# Fitting a minibinder to thiopurine S-methyltransferase

The target is thiopurine S-methyltransferase from Cyanophyceae, possibly just one domain of the protein. Its site for the binder combines a helical stretch with neighbouring strands.

Target sequence: MFEQQPQTLREKVKSLATESINQANPSGWFETLYAEANGDSNQVPWAKNSPHPYLQNWLEIYSPEGQGKSALVIGCGLGDDAEALAKYGFAVTAFDISQSAIAWCQQRFPDSSVNYLVADLFALDSTWQHRFDLVYECRNIQALPLNVRSQVINTVASLVATEGTLLIITRFRDDESEPEGPPWALSEGELAQFQELGLAEIHRDAFLEGEVEPIKHFRLEYRKVSL

Starting minibinder, 85 residues: MTEKELIEKMIELIEEEKKVLTAQIREVDAIKDKINDIFDELIENSEDPEEVEEEQKEVNEKLDKIIAGLQTSHVALGMIKDELQ

Predicted structure:
Amino acid sequence: MFEQQPQTLREKVKSLATESINQANPSGWFETLYAEANGDSNQVPWAKNSPHPYLQNWLEIYSPEGQGKSALVIGCGLGDDAEALAKYGFAVTAFDISQSAIAWCQQRFPDSSVNYLVADLFALDSTWQHRFDLVYECRNIQALPLNVRSQVINTVASLVATEGTLLIITRFRDDESEPEGPPWALSEGELAQFQELGLAEIHRDAFLEGEVEPIKHFRLEYRKVSL
Amino acid sequence: MTEKELIEKMIELIEEEKKVLTAQIREVDAIKDKINDIFDELIENSEDPEEVEEEQKEVNEKLDKIIAGLQTSHVALGMIKDELQ
């Protein structure tokens, strides 16, 4: 009973992430977590077996026409968000660093049109630069330490095609100092880096989320301005 | 009426309200676009474009707060619907 409580699971995640960072492998703890879950989504703290509510809201409100357009899902986890985008007609590529998570996606969605891949955000295929009409990221940047933030922001921005959309769901912090983590909420200064890279902010939707304590989040929509 | 039929009625009421919220969000988005088209013209014709841009920022912040409130309600209704299924 107590082994399934969110606080105990969060302590495991924090320990795994800290160990991975100390070993200069900031993304390695994701595979350990998914592999140890052994097909039990209750062992993955962010696994809800449904799309994020603010992604679903965005899809319902704006009804994007995905037909003929490409989408990239960064850190797709168990695939719920990627499948939601595919239902709106996007040709979806979805990646995660965890081989176990990708295998799990393929077991959950064996008939899906989504292209699930194992890939490392720090070593992406260069042909992906400026390729995607929609790039979607939910809580993946916040799971990485601050010392790689500028590199990750630059990489994420570079994936967006001219006139393309970047959609981000993230925890937000009001001050610029380094927070305790993981996760490490994004700051206004970090978000401003997207704008410096040519991504104009179109929408910003604040919300509170959290089972124990409500935490400020943003859903952010950016548009890549043509050069 | 069966329990299933009663739950289906609750879901229908939620979907009706979500449709109203969707229309309201789209309308405020459309108004925001039109207002910003007018601000573009005002900036173009202004002797002090920076003052007009500051007013534009303040108006947009208020419109964004209205939209965020509507989005929060829409999401909350969606989550209630999911719990009923």
């Amino acid at each position: 009973m107590f082994e399934q409580q969110p606080q105990t699971l969060r302590e495991k995640v924090k320990s795994l992430a800290t160990e991975s960072i100390n070993q200069a492998n900031p993304s390695g703890w994701f595979e350990t977590l998914y592999a140890e879950a052994n097909g039990d989504s209750n062992q993955v703290p962010w696994a809800k077996n449904s799309p994020h509510p603010y992604l679903q809201n965005w899809l319902e409100i704006y009804s994007p026409e995905g037909q003929g357009k490409s989408a990239l899902v960064i850190g797709c986890g168990l695939g719920d968000d990627a499948e939601a985008l595919a239902k709106y007609g996007f040709a979806v590529t979805a990646f995660d660093i965890s081989q176990s998570a990708i295998a799990w996606c393929q077991q959950r969605f064996p008939d899906s049109s989504v292209n699930y891949l194992v890939a490392d955000l720090f070593a992406l295929d260069s042909t992906w630069q400026h390729r995607f009409d929609l790039v979607y990221e939910c809580r993946n940047i916040q799971a990485l330490p601050l010392n790689v933030r500028s590199q990750v922001i630059n990489t994420v921005a570079s994936l967006v095609a001219t006139e393309g959309t970047l959609l981000i769901i993230t925890r937000f912090r009001d001050d610029e100092s380094e927070p305790e983590g993981p996760p490490w909420a994004l700051s206004e200064g970090e978000l401003a880096q997207f704008q410096e890279l040519g991504l104009a902010e179109i929408h910003r939707d604040a919300f509170l989320e959290g089972e124990v304590e409500p935490i400020k989040h943003f859903r952010l929509e950016y548009r890549k301005v043509s050069l | 009426m069966t329990e299933k039929e009663l739950i289906e009625k609750m879901i229908e009421l939620i979907e009706e309200e979500k449709k109203v919220l969707t229309a309201q969000i789209r309308e405020v988005d459309a108004i925001k676009d039109k207002i910003n088209d007018i601000f573009d013209e005002l900036i173009e014709n202004s002797e002090d474009p920076e003052e007009v841009e500051e007013e534009q920022k303040e108006v947009n912040e208020k419109l964004d707060k209205i939209i965020a409130g509507l989005q929060t309600s829409h999401v909350a209704l969606g989550m209630i619907k999911d719990e009923l299924q």

The target's helical stretch presents Pro53, Tyr54, Asn57, Glu60, Ile61 and Tyr62, while its strands supply Ile202 through Phe207 and Arg219. The binder faces this site with helices 1 and 2.

Each round mutates the current lead, the best binder so far, and is judged against it. All structures and outcomes here come from computational prediction, with nothing measured in an experiment.

## The target helix and the nearby strand

The binder's Arg26 hydrogen-bonds to the target's Ser63 and Ile61 backbone, while its His74 hydrogen-bonds to the target's Asn57 and rests against Glu60 and Ile61. What does R26K/H74R do?

Predicted affinity decreases sharply, and the starting design remains the current lead. The variant cannot be placed reliably on the target. Lysine may lack arginine's hydrogen-bonding reach, or arginine may fit poorly where a ring sat, but this round cannot separate the mutations.

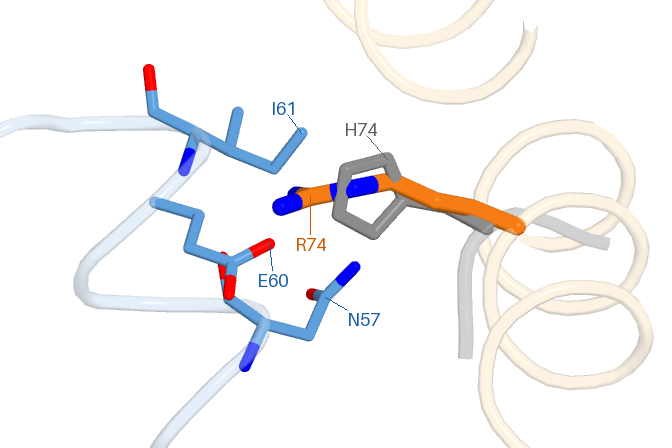
H74R is shown with the variant laid onto the earlier pose, the old side chain gray, the new one orange, and target residues Asn57, Glu60 and Ile61 blue. The close-ups each come from a single predicted structure, whose polar contacts are dashed; a bond that most other predictions lack is treated as absent in the text.

Ala68, on binder helix 2, only grazes the target's Ala206. How does A68P fare?

Predicted affinity stays about the same, and the mutation is not kept. Pro68 makes no lasting contact with the target. Proline often disturbs helices, but no cost is evident here, and alanine had little contact to lose.

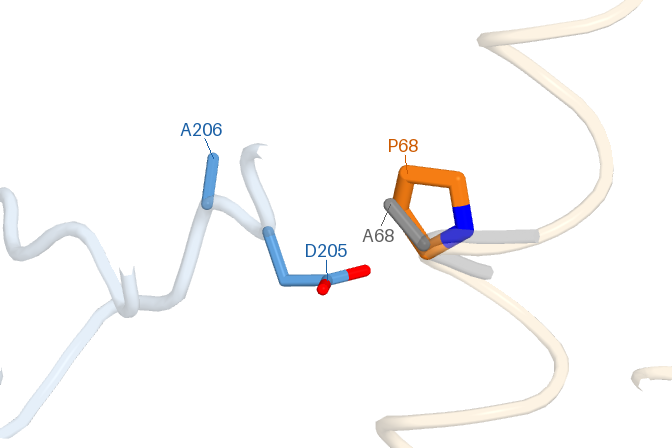
A68P is shown beside target residues Asp205 and Ala206.

What if that same alanine, at the fringe of the target's Ala206, takes a hydroxyl through A68S?

Predicted affinity increases, and A68S enters the current lead. Ser68 lies against the target's Asp205 and hydrogen-bonds to it and to the Ala206 backbone. A small hydroxyl seems well matched to the strand's polar groups, even though binder Arg26 loses its bond to target Ser63.

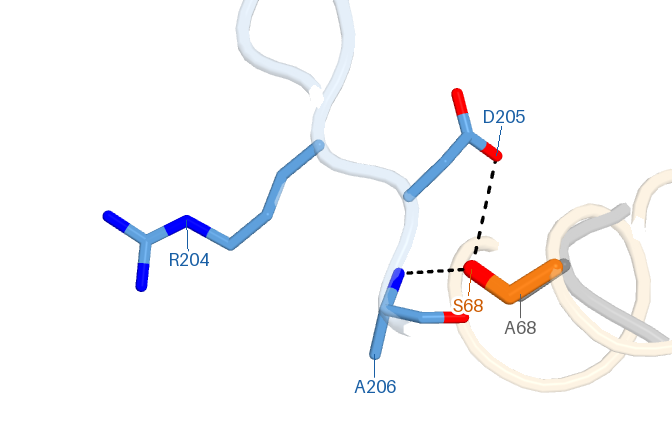
A68S is shown with target residues Arg204, Asp205 and Ala206.

## Around the target's Asn57, Glu60 and Ile61

Binder His74 hydrogen-bonds to the target's Asn57 and leans on Glu60 and Ile61. What follows from H74N?

The result is a decrease in predicted affinity, so histidine stays. Asn74 preserves the Asn57 bond but gives up the packing, and binder Gln71 loses its bond to target Tyr62. Hydrogen bonding is probably only part of this position's job.

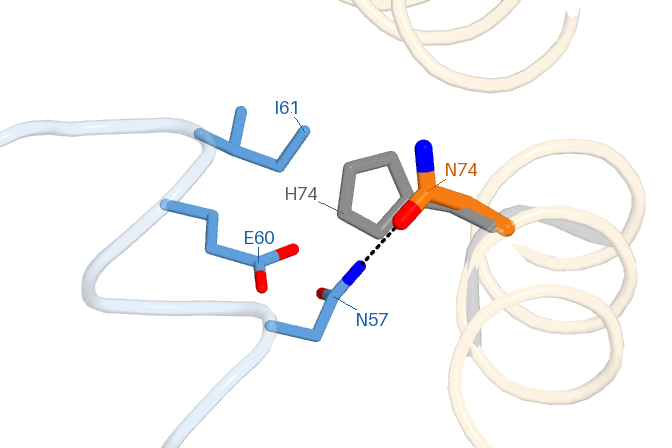
H74N is shown with target residues Asn57, Glu60 and Ile61.

H74T puts a short, branched side chain where histidine meets those same target residues. What is the effect?

Predicted affinity decreases steeply, and the mutation is dropped. No dependable bound arrangement emerges, leaving no contacts to inspect. Threonine may be too short to span the surface that histidine covers.

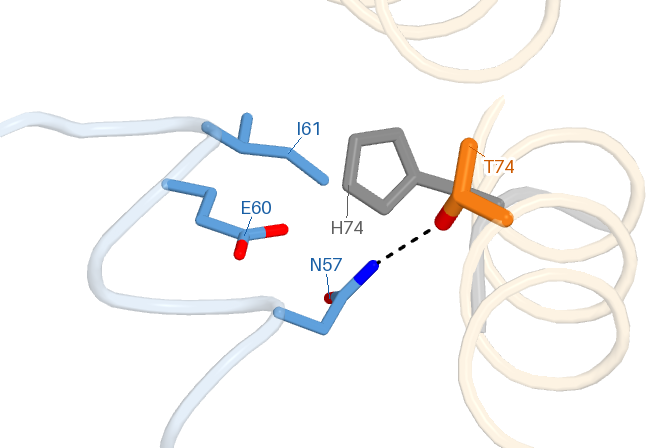
H74T is shown beside target residues Asn57, Glu60 and Ile61.

And H74Y, which exchanges the histidine over the target's Asn57, Glu60 and Ile61 for a larger ring?

Again predicted affinity decreases greatly, and the current lead keeps His74. The binder's placement is too uncertain to show why. One possibility is that tyrosine does not fit alongside the binder's present side chains.

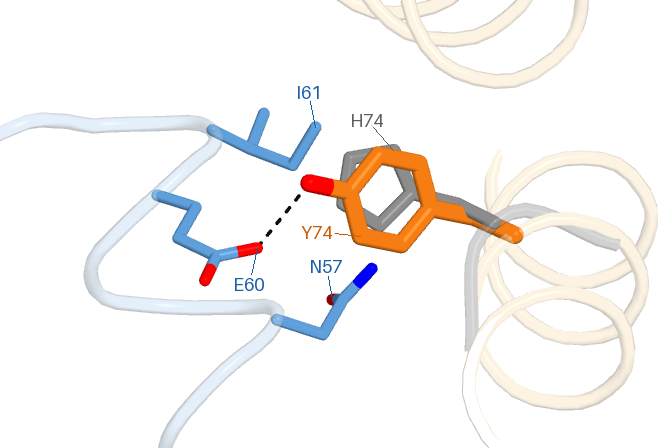
H74Y is shown with target residues Asn57, Glu60 and Ile61.

On binder helix 1, Thr22 sits against the target's Ile61. How does T22I compare?

Predicted affinity decreases, so Thr22 remains. Ile22 touches both Glu60 and Ile61 of the target, binder Arg26 gains a bond to the Glu60 backbone, and binder Gln71 settles against Asn57 and Ile61. However, hydrogen bonds vanish from binder Asp29, Ser68 and Gln71 to target Tyr62, Asp205 and Asn57, respectively. The added packing apparently fails to repay those losses.

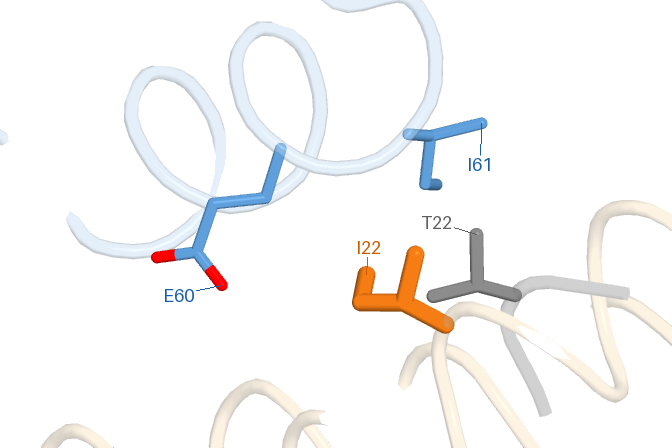
T22I is shown beside target residues Glu60 and Ile61.

## Where the target's helix and strands meet

Binder Gln71 hydrogen-bonds to the target's Asn57 and Tyr62. What comes of Q71H?

Predicted affinity increases, and the current lead now carries A68S/Q71H. His71 hydrogen-bonds to the target's Asn57 and Arg219 while nestling among Asn57, Ile61, Tyr62 and Asp205. Its polar ring links helix and strands, which likely outweighs the loss of binder Ser68's bond to Asp205.

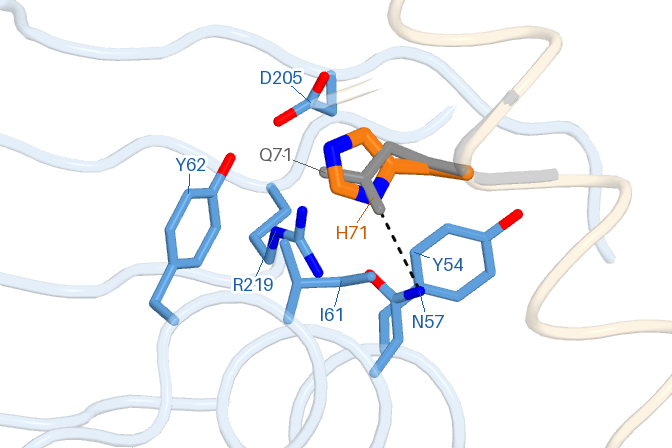
Q71H is shown among target residues Tyr54, Asn57, Ile61, Tyr62, Asp205 and Arg219.

Binder Ser68 now touches the target's Asp205 and Ala206, bonding to the latter's backbone, and binder Thr72 hydrogen-bonds to target Tyr54. What does S68D/T72E bring?

There is little change in predicted affinity, and neither mutation is kept. Asp68 retains serine's contacts but brings its negative charge near Asp205, while Glu72 merely brushes Tyr54. Binder Asp29 loses its bond to target Tyr62, and binder His71 its packing against Asn57. These contacts do not explain why the pair is tolerated.

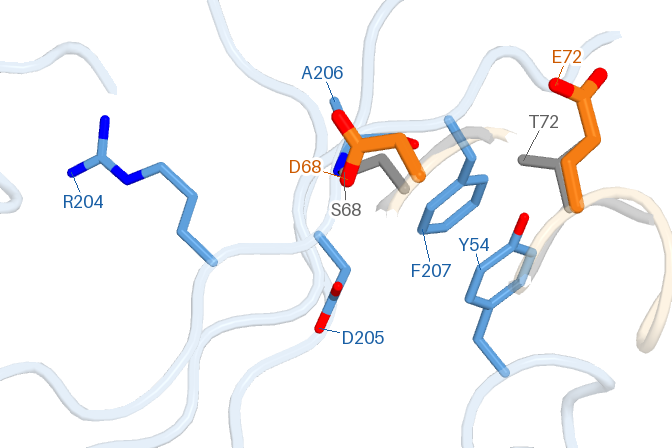
S68D/T72E is shown with target residues Tyr54, Arg204, Asp205, Ala206 and Phe207.

Binder Val75 rests on the target's Pro53, Tyr54 and Asn57. What happens with V75S?

Predicted affinity decreases by a wide margin, so valine stays. The variant has no trustworthy docked position. Proline and tyrosine rings offer a largely nonpolar surface, which small, polar serine probably covers poorly.

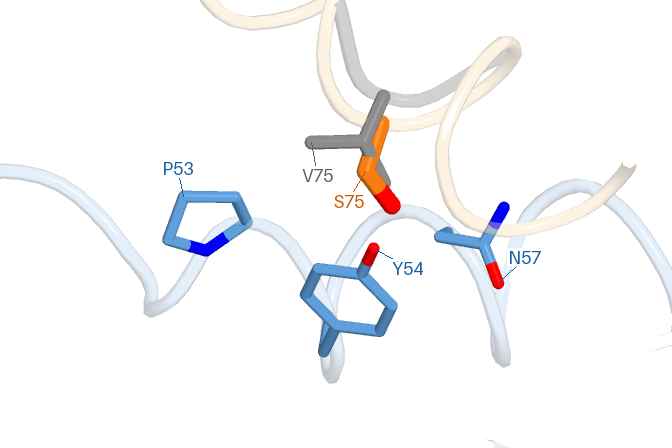
V75S is shown beside target residues Pro53, Tyr54 and Asn57.

S68V replaces the serine that contacts target Asp205 and bonds to the Ala206 backbone. Where does that leave the design?

Its predicted affinity decreases, and Ser68 is retained. Val68 touches Ala206, but its side chain cannot hydrogen-bond. Binder His71 also loses its packing with target Tyr62 and its bond to Arg219, and binder Thr72 its bond to target Tyr54. The backbone bond, shared by serine and aspartate, may help seat helix 2.

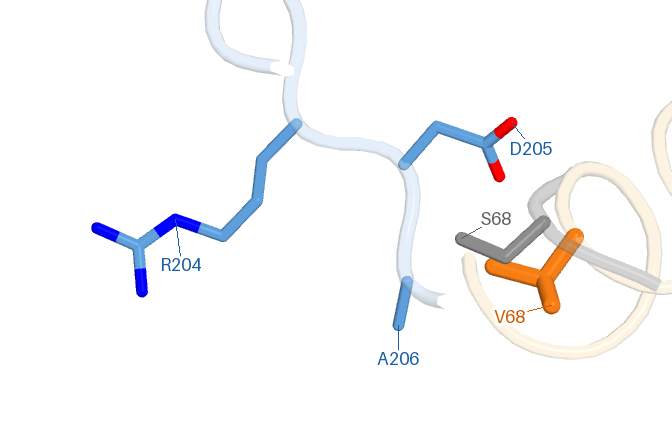
S68V is shown with target residues Arg204, Asp205 and Ala206.

Binder Thr22 touches target Ile61, while binder His71 bonds to the target's Asn57 and Arg219 and contacts Ile61, Tyr62 and Asp205. How does T22V/H71K turn out?

Predicted affinity decreases, and both mutations are discarded. Val22 contacts the target's Glu60 and Ile61. Lys71 forms a salt bridge with Asp205 and bonds to Tyr62, but also approaches the positive Arg219. The binder shifts, bringing its Glu15 near target Glu60 and losing hydrogen bonds from its Asp29, Ser68 and Thr72, though its Arg26 gains some. Repulsion and displacement may cancel the salt bridge's benefit, but neither mutation can be blamed alone.

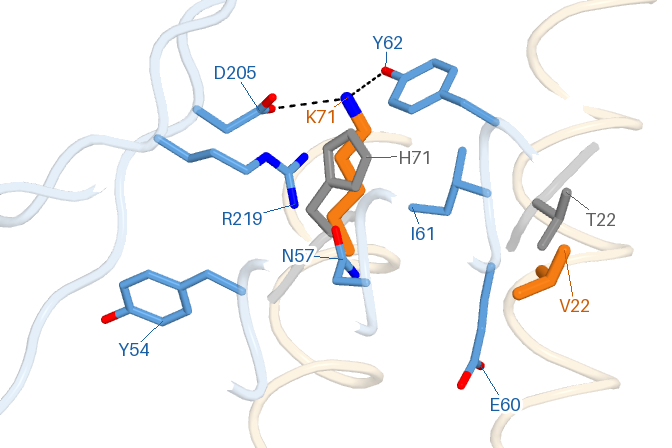
T22V/H71K is shown with target residues including Asn57, Glu60, Ile61, Tyr62, Asp205 and Arg219.

## Around the target's Ile61 and Tyr62

Binder Asp29 hydrogen-bonds to the target's Tyr62. What does the much larger side chain of D29W do?

Predicted affinity is essentially unchanged, and Asp29 stays. Trp29 lies against the target's Ile61, Tyr62 and His203 and bonds to His203. Binder His71 gains a bond to target Asp205 but loses its packing with Ile61 and Tyr62, so the mutation seems to trade one set of contacts for another.

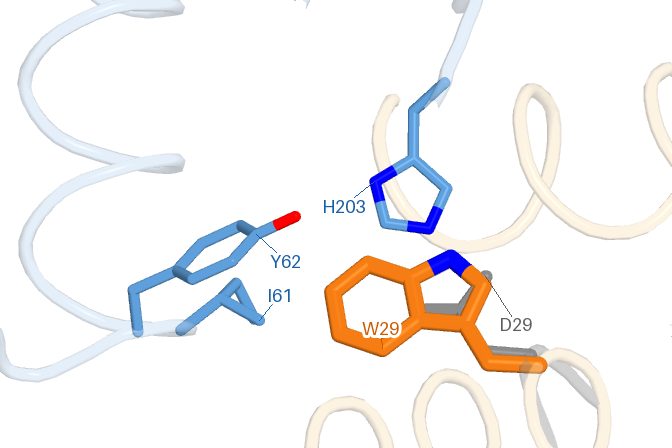
D29W is shown beside target residues Ile61, Tyr62 and His203.

What about T22F, which puts an aromatic ring where threonine meets target Ile61?

This round leaves predicted affinity about level, and the current lead stands. Phe22 still touches Ile61, while binder Ser68 and His71 gain bonds to target Asp205 and Tyr62, respectively. Since phenylalanine is tolerated, size alone is unlikely to explain the isoleucine result.

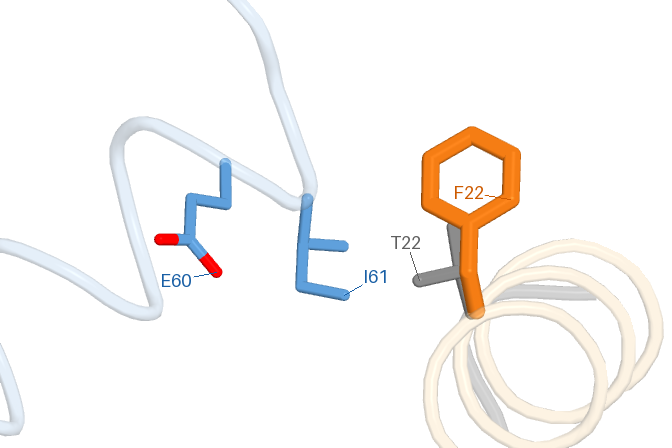
T22F is shown with target residues Glu60 and Ile61.

Binder Ile25 also presses against the target's Ile61. What is the effect of swapping isomers with I25L?

Predicted affinity decreases, so isoleucine remains. Leu25 touches the same residue, and the contacts offer no explanation. Its different branching may give a less snug fit.

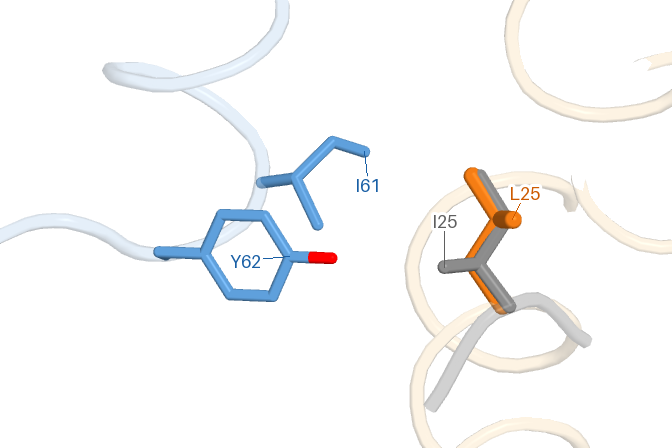
I25L is shown beside target residues Ile61 and Tyr62.

Binder Asp29 bonds to target Tyr62, and binder His71 packs between the target's helix and strands, bonding to Asn57 and Arg219. How does D29N/H71F fare?

A large decrease in predicted affinity follows, and the pair is rejected. No reliable complex is predicted. Phenylalanine cannot make histidine's side-chain hydrogen bonds, which is a plausible cause, although removing Asp29's charge could contribute too.

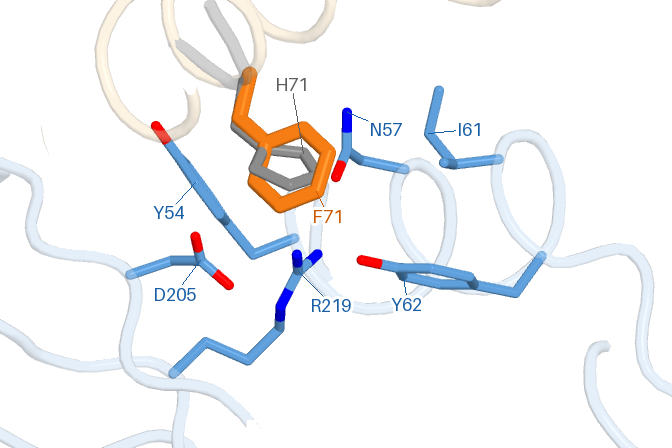
H71F is shown among target residues Tyr54, Asn57, Ile61, Tyr62, Asp205 and Arg219.

## Along binder helix 2

Binder Thr72 bonds to target Tyr54, while binder His74 bonds to the target's Asn57 and lies over Glu60 and Ile61. What does T72N/H74Y do?

Predicted affinity increases, and both mutations join the current lead. Asn72 keeps the Tyr54 bond, adds one to the target's Ala206 backbone and touches Phe207. Tyr74 covers Asn57, Glu60 and Ile61 and hydrogen-bonds to Glu60. Binder His71 gains a bond to target Tyr62 and stops packing against Asp205.

H74Y alone was strongly disfavored earlier, so its effect appears to depend on its neighbours. His71, Asn72 or both may help accommodate the ring, and neither new mutation can claim the gain alone.

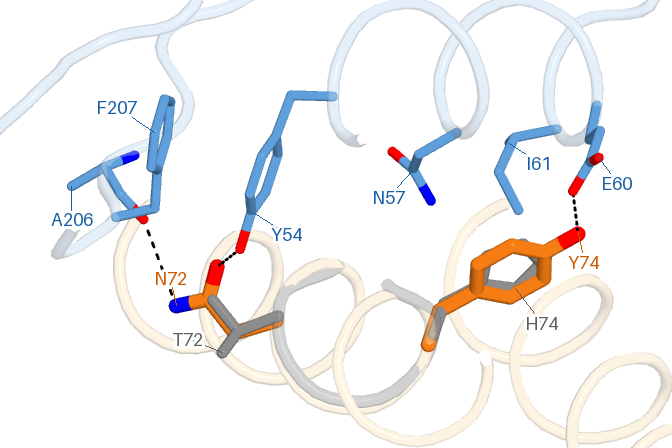
T72N/H74Y is shown with target residues Tyr54, Asn57, Glu60, Ile61, Ala206 and Phe207.

Binder Val59 has no persistent contact with the target. What follows from V59A?

Predicted affinity hardly moves, and Val59 is kept. Ala59 likewise makes no stable contact, so the position probably contributes little to the interface.

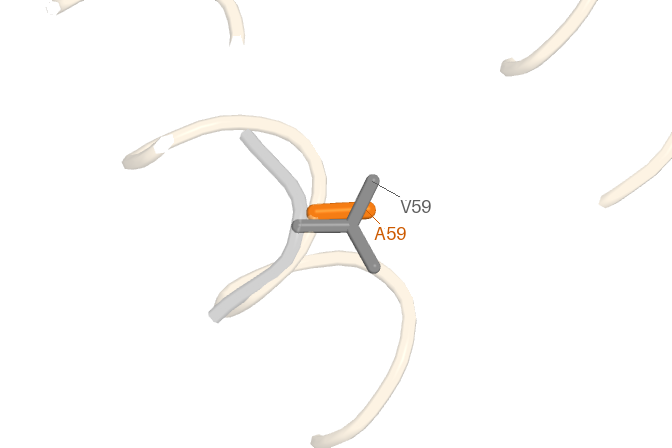
V59A is shown with no target residue near enough to be drawn.

## What this target wants from a binder

The best design overall carries A68S/Q71H/T72N/H74Y. Its predicted affinity is far above that of the starting design, and its interface is modelled with confidence.

Final sequence: MTEKELIEKMIELIEEEKKVLTAQIREVDAIKDKINDIFDELIENSEDPEEVEEEQKEVNEKLDKIISGLHNSYVALGMIKDELQ

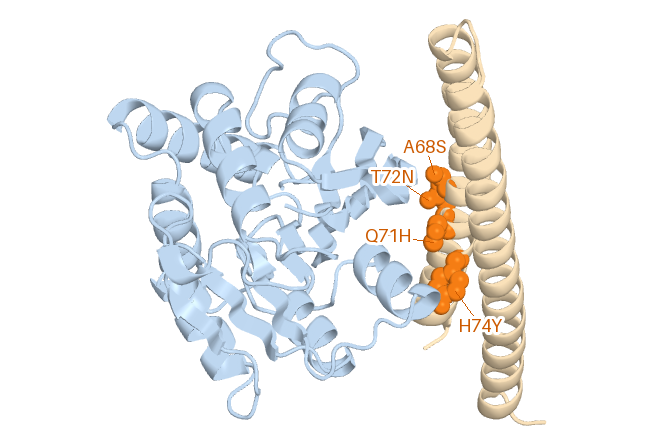
The whole final complex is shown with the target pale blue, the binder pale orange and the side chains that differ from the start as orange spheres.

The predictions favor a binder whose helix 2 engages both the target's helix and its strands. At binder position 68, they favor a small polar side chain that bonds to the target's Ala206 backbone. At 71, they favor histidine, whose ring packs while bonding to the target's Asn57, Tyr62 and Arg219. In that setting, binder Asn72 and Tyr74 are favored as a pair, the first reaching target Tyr54, Ala206 and Phe207, the second covering Asn57, Glu60 and Ile61.

Nonpolar packing supports these polar contacts. Binder Val75 covers the target's Pro53 and Tyr54, and binder Met79, never varied, also meets Pro53. From helix 1, Thr22 and Ile25 rest on target Ile61, while Arg26 and Asp29 bond to the target's Ile61 backbone and Tyr62, respectively. Large aromatics at binder positions 22 and 29 are tolerated without a predicted gain.

The predictions argue against serine at binder position 75, valine at 68, short polar residues at 74, isoleucine at 22 and leucine at 25. Lysine and phenylalanine at 71 are also suspect, though each appears only alongside another mutation. Tyrosine at 74 is disfavored beside the original Gln71 and Thr72, so these positions are best chosen together.